# Reading a minibinder's interface with a DUF4406 protein

The starting design is an 83-residue helical minibinder that rests its second and third helices against a DUF4406 domain-containing protein from Arachnia propionica.

Target sequence: MPGRGGGAVSAPILYIAGPITGIKNHGRRFERAAMELATAGCNTLNPARNLPKANPGLTSGLVSRMFPTWHDWMRAGLAQLIEADGVALLPGWEDSEGASWERRIAEEVLAIPALPIVDWVRLGGRLPEPSEGVRQ

Starting design: SLYKRLKARGFSPREILSLIVDGSDKADAALNNEENAEIAAIRANATDDDDAERQIAAVRARYDRKFERVFRRFVRLLSAIFE

Here is the predicted structure of the unmutated complex.
């Protein structure tokens, strides 16, 4: 299997996509995935670590806006996805509206691979060849 | 669509997505600032804490709908990429 382009190669930066809204332990799931990918030789962008912030100008307004909405998560996540070399899909991503959007943007707009965690681990820090990473 | 028009003008996919994200972020921040200013004015003029609380709740409900419109525009801009 050829590696990345011919020269010194840095590890791919993988955006982790999966369910956040309504998942009590989502941070733990994302962190576990990040560790598994790192062990396999990848760098990660973990959207579960984003802390979208309310404007801190007024205390009463701050309290009502301290918890991120789906919109807040999606905006912060897309900003990270733009910088990624690929997307690592957590189990259950098919049922997540946000992850499904992120997969589609990655593949159809950014032209970067979106693969399950297990496939990235198998690649061991390489990016897939075009035929290897193609989705239907 | 906005995506196709900007692409024809030479913007990269990454640049276009960044513009969509930034535009939504700025719109959200503007609404947050407006809401905070209205709430601050209510508190500054308050003579009855219960009445002030009721007025603040009404402001928050109104701005929730405005935030929803910003969100719907964001989704619409993203969806249009695939048309």
């Amino acid at each position: 299997m050829p590696g990345r382009g011919g020269g010194a190669v840095s590890a791919p930066i993988l955006y982790i996509a999966g369910p956040i809204t309504g998942i009590k332990n989502h941070g733990r799931r994302f962190e576990r995935a990040a560790m598994e990918l790192a062990t396999a030789g990848c760098n990660t962008l973990n959207p579960a670590r984003n802390l979208p912030k309310a404007n801190p100008g007024l205390t009463s307004g701050l309290v009502s806006r301290m918890f991120p909405t789906w919109h807040d998560w999606m905006r912060a996540g897309l900003a990270q996805l733009i910088e990624a070399d690929g997307v690592a899909l957590l189990p259950g991503w098919e049922d997540s509206e946000g992850a499904s959007w992120e997969r589609r943007i990655a593949e159809e707009v950014l032209a970067i691979p979106a693969l399950p965690i297990v496939d990235w681990v198998r690649l061991g820090g390489r990016l897939p060849e075009p035929s290897e990473g193609v989705r239907q | 669509s906005l995506y196709k028009r900007l692409k024809a003008r030479g913007f990269s996919p990454r640049e276009i997505l960044s513009l969509i994200v930034d535009g939504s972020d700025k719109a959200d921040a503007a609404l947050n600032n407006e809401e905070n200013a209205e709430i601050a004015a209510i508190r500054a003029n308050a003579t009855d804490d219960d009445d002030a609380e009721r007025q603040i709740a009404a402001v928050r409900a109104r701005y929730d709908r405005k935030f929803e419109r910003v969100f719907r525009r964001f989704v619409r801009l993203l969806s249009a990429i695939f048309e």

The binder's Leu17, Val21, Phe74, Leu78 and Phe82 cover a largely hydrophobic surface that includes the target's Leu78, Ile82, Trp101, Ile105 and Val109. Nearby, the binder's Ser24, Asp25 and Asp28 meet the target's His71 and Arg75, while its Phe67 and Phe71 lie against the target's Arg65 and Trp70, respectively.

All structures and changes in binding described here are computed, and none has been measured. Each design makes one mutation in the binder and is compared with the current lead, the best design so far.

## 1. Phe82 to Trp

Problem: Binder Phe82 packs against the target's Trp101, Arg104, Ile105, Glu108 and Val109. What does the larger ring of Trp do here?

Solution: Predicted binding is about the same, so the starting design remains the lead. Trp gains a hydrogen bond to Glu108 but loses contact with Trp101, which may be an even trade.

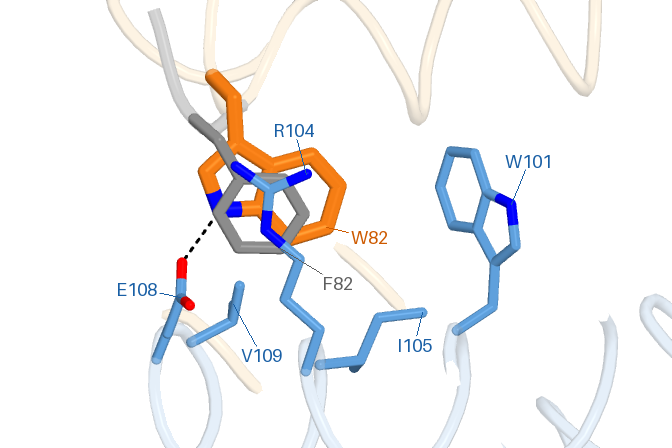
Phe82 to Trp beside target Trp101, Arg104 and Glu108, with the old side chain gray, the new one orange and target residues blue. These views use one predicted model apiece and draw its polar contacts as dashes; the text follows the consensus of the predictions, so the two can differ.

## 2. Asn32 to Tyr

Problem: Binder Asn32 only grazes the target's Asn55. How does the design fare with Tyr?

Solution: The mutation is predicted to strengthen binding, and Tyr32 is carried forward. It packs against the target's Leu58, Leu62 and Arg65, probably burying surface that the short Asn could not reach.

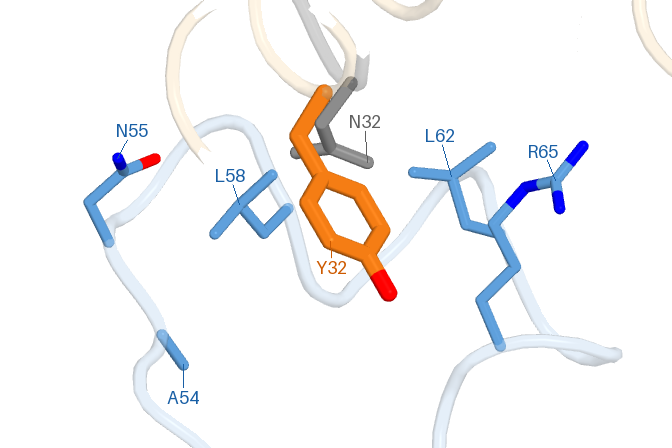
Asn32 to Tyr, with target Asn55, Leu58, Leu62 and Arg65.

## 3. Asp28 to Leu

Problem: Binder Asp28 forms a salt bridge with the target's Arg75 but also sits near the like charge of its Asp72. What follows from swapping in neutral Leu?

Solution: This design comes out behind in the prediction. Leu still packs on Arg75 and avoids the repulsion, but the lost salt bridge seems to matter more.

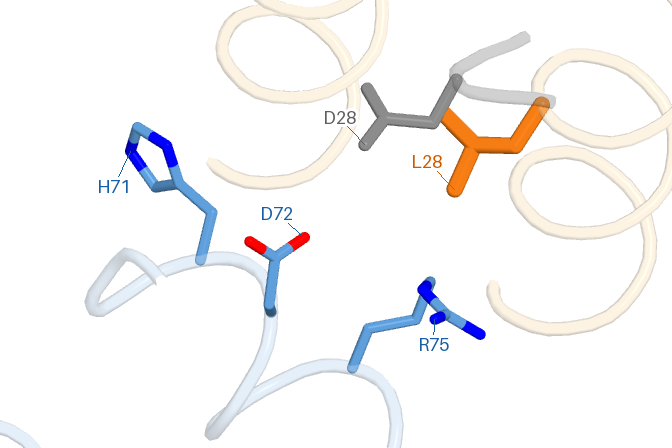
Asp28 to Leu, with target His71, Asp72 and Arg75.

## 4. Ser24 to Thr

Problem: Binder Ser24 hydrogen-bonds to the target's His71. What happens when Thr adds a methyl group?

Solution: The change is expected to reduce affinity. Thr packs on the target's Arg75, but the bond to His71 disappears. A branched side chain may be awkward to fit here with its hydroxyl well placed.

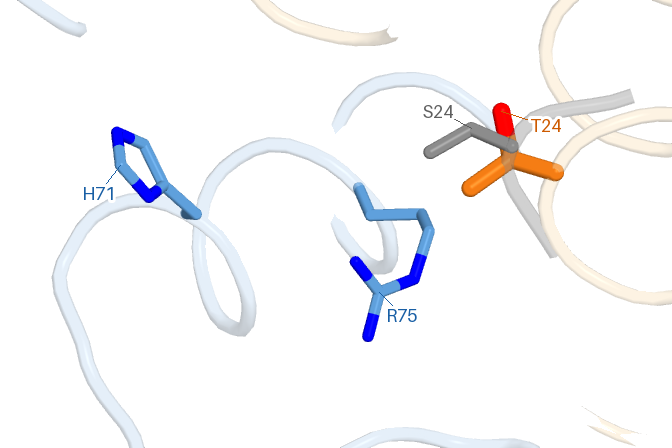
Ser24 to Thr, with target His71 and Arg75.

## 5. Asp25 to Glu

Problem: In the current lead, binder Asp25 makes salt bridges with the target's Lys53 and Arg75. How does a longer acid compare?

Solution: The prediction shows little difference, and Asp stays. Glu loses the bridges and only brushes Arg75, while binder Ser24 gains a hydrogen bond to that arginine. The bridges from position 25 may contribute little overall.

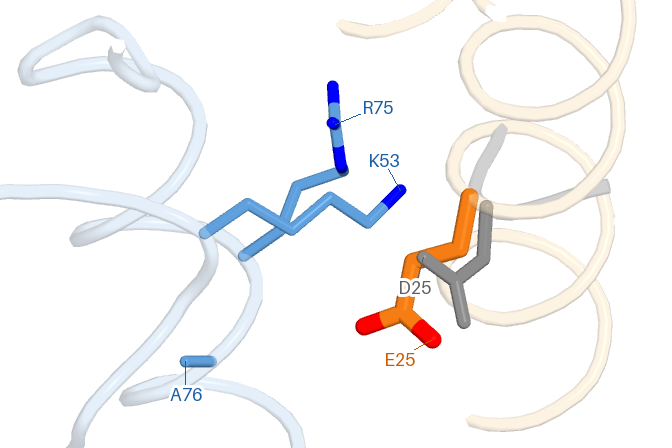
Asp25 to Glu, with target Lys53, Arg75 and Ala76.

## 6. Arg14 to Phe

Problem: Binder Arg14 packs on the target's Ile82, hydrogen-bonds to its backbone and pairs with target Glu83. What is the effect of Phe?

Solution: The result is a large predicted loss, and the complex cannot be modelled with confidence. Phe can supply neither the hydrogen bond nor the charge, which plausibly anchor this end of the helix.

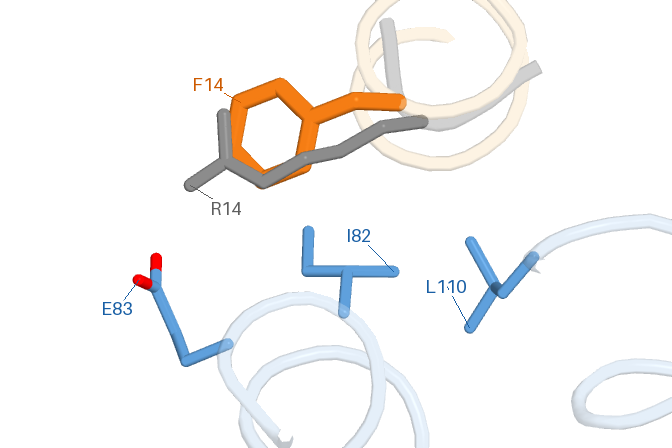
Arg14 to Phe, with target Ile82, Glu83 and Leu110.

## 7. Leu17 to Trp

Problem: Binder Leu17 sits among the target's Ile82, Ile105, Val109 and Leu110. How does this patch respond to Trp?

Solution: Trp is predicted to impair binding severely, and no reliable placement of the binder emerges. A hydrophobic side chain suits these neighbors, so size is the likely trouble.

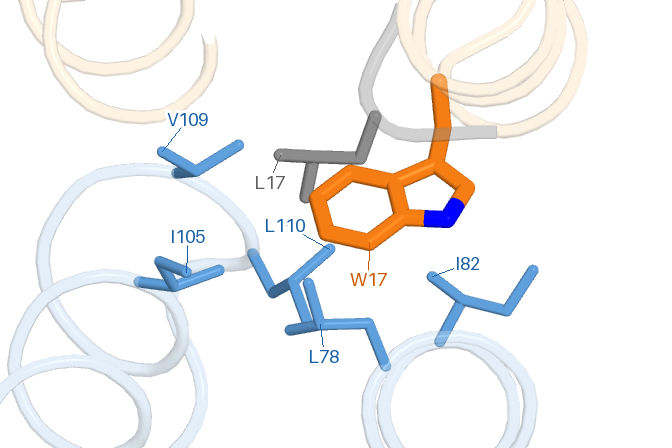
Leu17 to Trp, with target Ile82, Ile105, Val109 and Leu110.

## 8. Asp28 to Glu

Problem: Binder Asp28 both packs on and pairs with the target's Arg75, close to target Asp72. What if Glu keeps the charge and extends it?

Solution: Binding is predicted to weaken. The salt bridge and the nearby like charge both persist, but the packing on Arg75 goes, and binder Tyr32 leaves the target's Leu58. Length apparently matters along with charge.

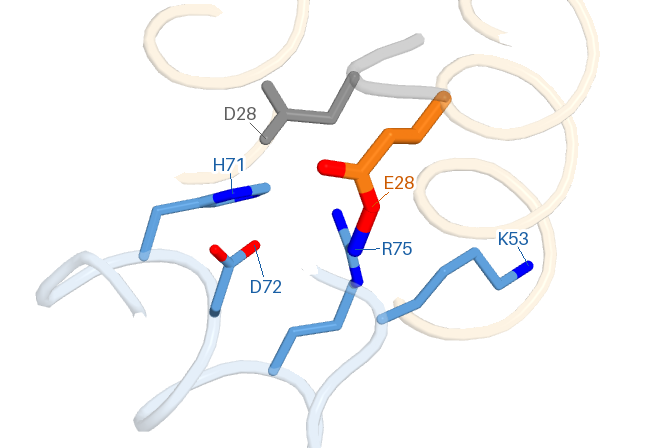
Asp28 to Glu, with target Lys53, Asp72 and Arg75.

## 9. Phe67 to Gly

Problem: Binder Phe67 lies against the target's Arg65. What does removing its side chain with Gly do?

Solution: The mutation is expected to reduce affinity. Gly makes no lasting contact, and binder Arg60 loses a backbone hydrogen bond to Arg65. The ring probably helps hold that arginine, and flexible Gly may also loosen the helix.

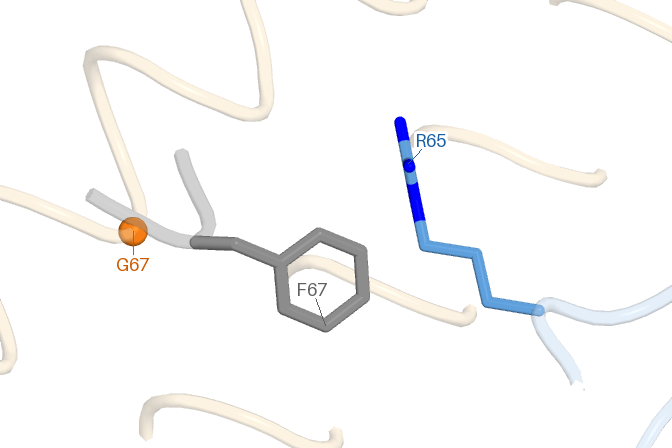
Phe67 to Gly, with target Arg65.

## 10. Ser24 to Tyr

Problem: Binder Ser24 offers its hydroxyl to the target's His71. How does Tyr, with a hydroxyl on a ring, compare?

Solution: It falls far behind in the prediction, with no trustworthy model of the complex. Together with the Thr result, this suggests that position 24 has little spare room.

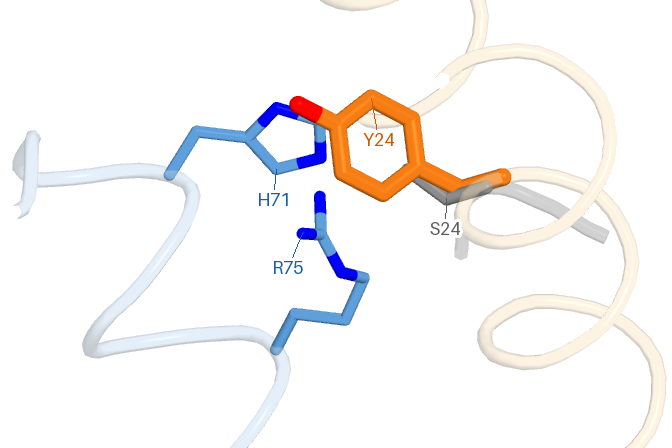
Ser24 to Tyr, laid onto the current lead's pose, with target His71 and Arg75.

## 11. Asp28 to Trp

Problem: Binder Asp28 lies by the target's Asp72 and bridges to its Arg75. What does a broad aromatic Trp do in its place?

Solution: This is a predicted loss. Trp hardly meets either residue, so the salt bridge goes with little in return. Leu, Glu and Trp all trail Asp, pointing to a preference for a short acid.

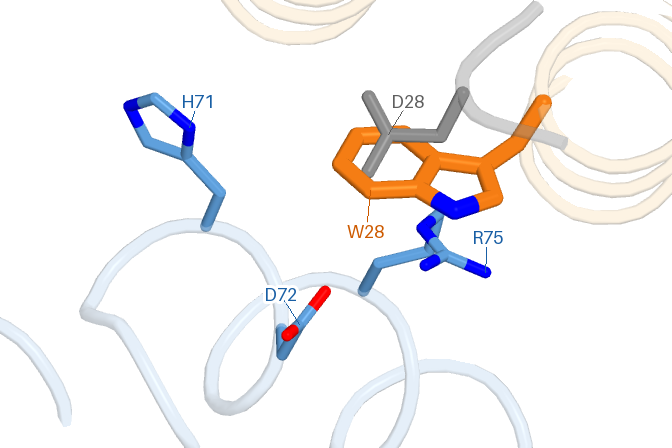
Asp28 to Trp, with target His71, Asp72 and Arg75.

## 12. Phe82 to Arg

Problem: Binder Phe82 covers the target's Trp101, Ile105 and Val109 and also touches its Arg104 and Glu108. How does positively charged Arg fare?

Solution: Arg is predicted to weaken binding greatly. It gives up the packing and lands near the like charge of Arg104, without pairing with Glu108. Lost burial and repulsion probably both contribute.

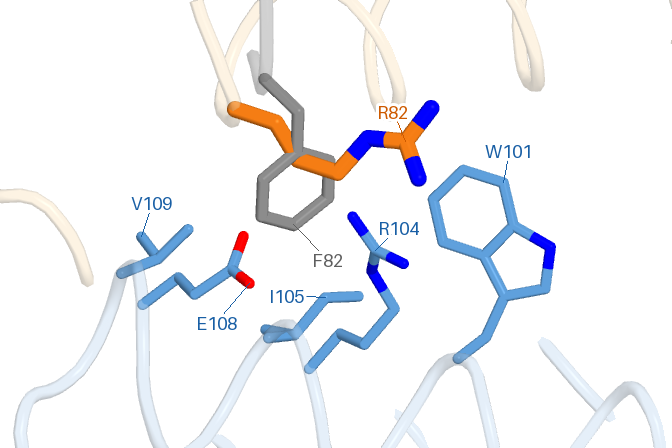
Phe82 to Arg, with target Trp101, Arg104, Ile105 and Glu108.

## 13. Val21 to Trp

Problem: Binder Val21 packs on the target's Leu78. What comes of enlarging it to Trp?

Solution: Expected affinity drops sharply, and the binder finds no convincing pose. The helices probably approach too closely here to admit so large a ring.

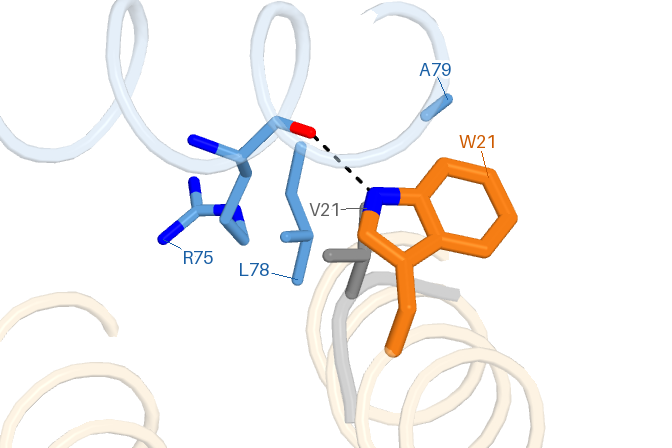
Val21 to Trp, with target Arg75, Leu78 and Ala79.

## 14. Phe71 to Asp

Problem: Binder Phe71 packs against the target's Trp70 and His71. What happens when a small acid, Asp, replaces the ring?

Solution: The design shows a large predicted gain and becomes the current lead, carrying Tyr32 and Asp71. Asp keeps contact with His71 and forms a salt bridge with the target's Arg75. Binder Ser24 switches its hydrogen bond from His71 to Arg75, and binder Asp28 gains a bridge to target Lys53. This polar network seems worth more than the ring's packing.

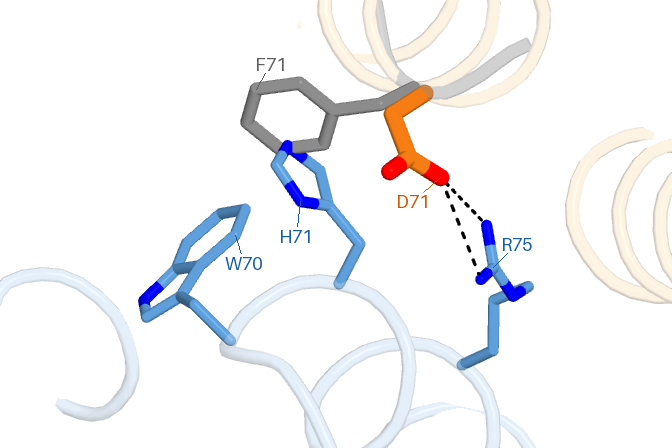
Phe71 to Asp, with target Trp70, His71 and Arg75.

## 15. Phe82 to Met

Problem: Binder Phe82 still spans the target's Trp101, Arg104, Ile105, Glu108 and Val109. How does flexible Met compare?

Solution: Predicted binding holds about level, and Phe stays. Met keeps Trp101, Arg104 and Ile105, while binder Val75 and Ile81 pick up the target's Trp101 and Val109, respectively. The site appears to need hydrophobic cover, with or without a ring.

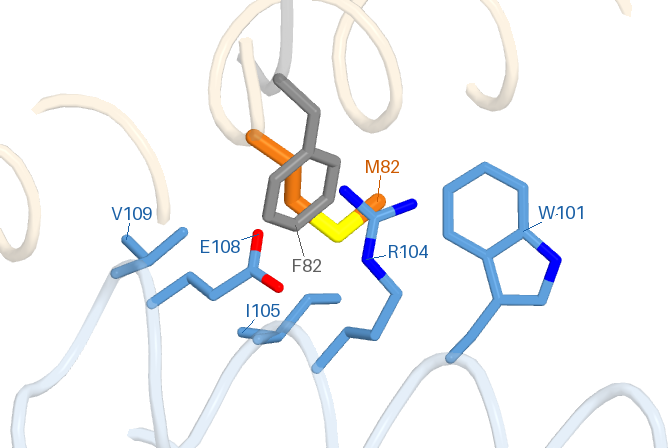
Phe82 to Met, with target Trp101, Arg104, Ile105 and Val109.

## 16. Asn36 to Asp

Problem: Binder Asn36 has no persistent contact with the target. What does the negative charge of Asp do here?

Solution: Expected affinity is essentially unchanged, so Asn is kept. Asp only skims the target's Ser64 and finds no charged partner, probably lying too far out to matter.

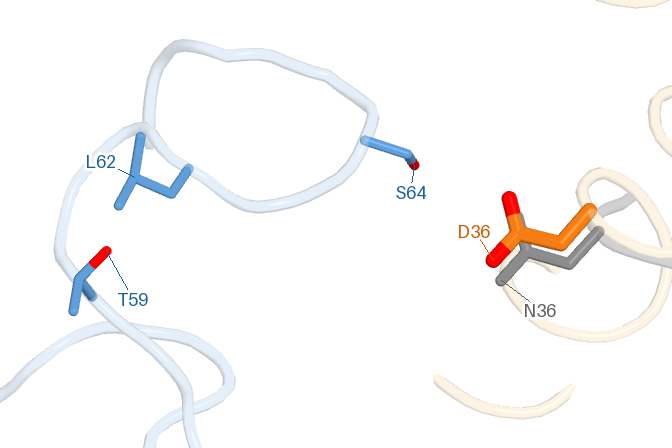
Asn36 to Asp, with target Thr59, Leu62 and Ser64.

## 17. Tyr32 to Phe

Problem: In the current lead, binder Tyr32 packs on the target's Leu58. What changes when Phe removes the hydroxyl?

Solution: The two come out about even in the prediction, and Tyr remains. Phe packs on Leu58 too, suggesting that the ring provides most of the benefit in this design.

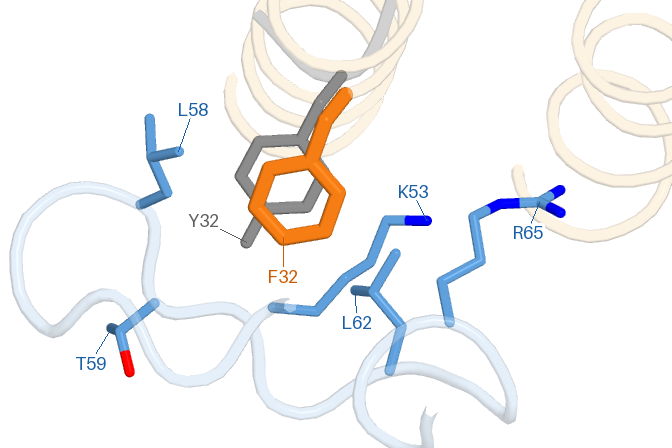
Tyr32 to Phe, with target Leu58, Leu62 and Arg65.

## 18. Asp25 to Thr

Problem: Binder Asp25 now packs on the target's Arg75 and forms a salt bridge with it. How does neutral Thr fare?

Solution: The mutation is predicted to improve binding, and Thr25 joins the lead. Thr scarcely touches Arg75, while binder Tyr32 gains packing on the target's Lys53 and Arg65. The contacts at position 25 do not themselves explain the gain. With binder Asp28 and Asp71 already pairing with Arg75, another acid may simply have crowded the negative charges.

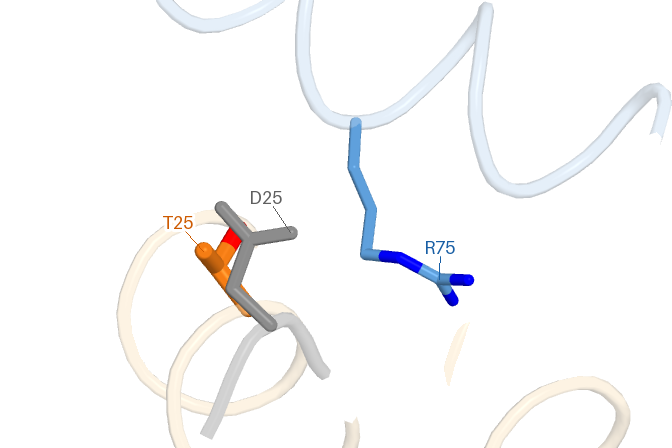
Asp25 to Thr, with target Arg75.

## What this target wants from a binder

The best design combines Asn32 to Tyr, Phe71 to Asp and Asp25 to Thr. It comes out far ahead of the start in the prediction, with a confidently modelled interface.

Final design: SLYKRLKARGFSPREILSLIVDGSTKADAALYNEENAEIAAIRANATDDDDAERQIAAVRARYDRKFERVDRRFVRLLSAIFE

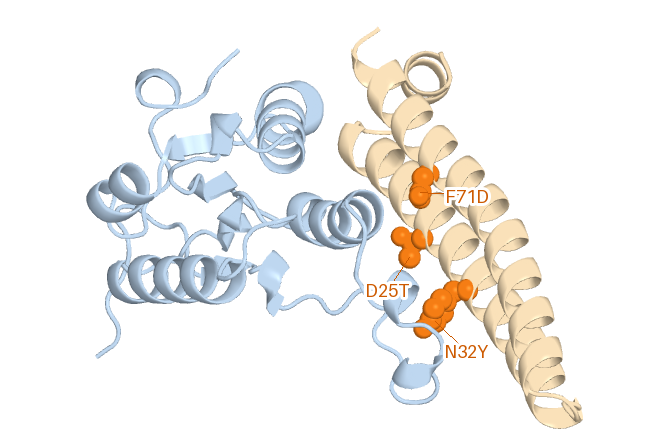
The final complex, with the target pale blue, the binder pale orange and the side chains that differ from the start as orange spheres.

Around the target's Arg75, the predictions favor short acids at binder positions 28 and 71 and a small Ser at 24. With those in place, neutral Thr is preferred to Asp at 25, so placement seems to count for more than total charge. Toward the target's Lys53 and Arg65, they favor an aromatic ring at binder position 32 and keeping Phe67.

On the hydrophobic surface, the predictions favor retaining the binder's Leu17 and Val21, with Arg14 bonded to the backbone of target Ile82. Binder position 82 accepts Phe, Trp or Met. The binder's Phe74 and Leu78 also pack against this surface, though neither was varied.

The predictions disfavor bulky rings at binder positions 14, 17, 21 and 24, branching at 24, a longer or uncharged residue at 28, Gly at 67, and a positive charge at 82 beside the target's Arg104.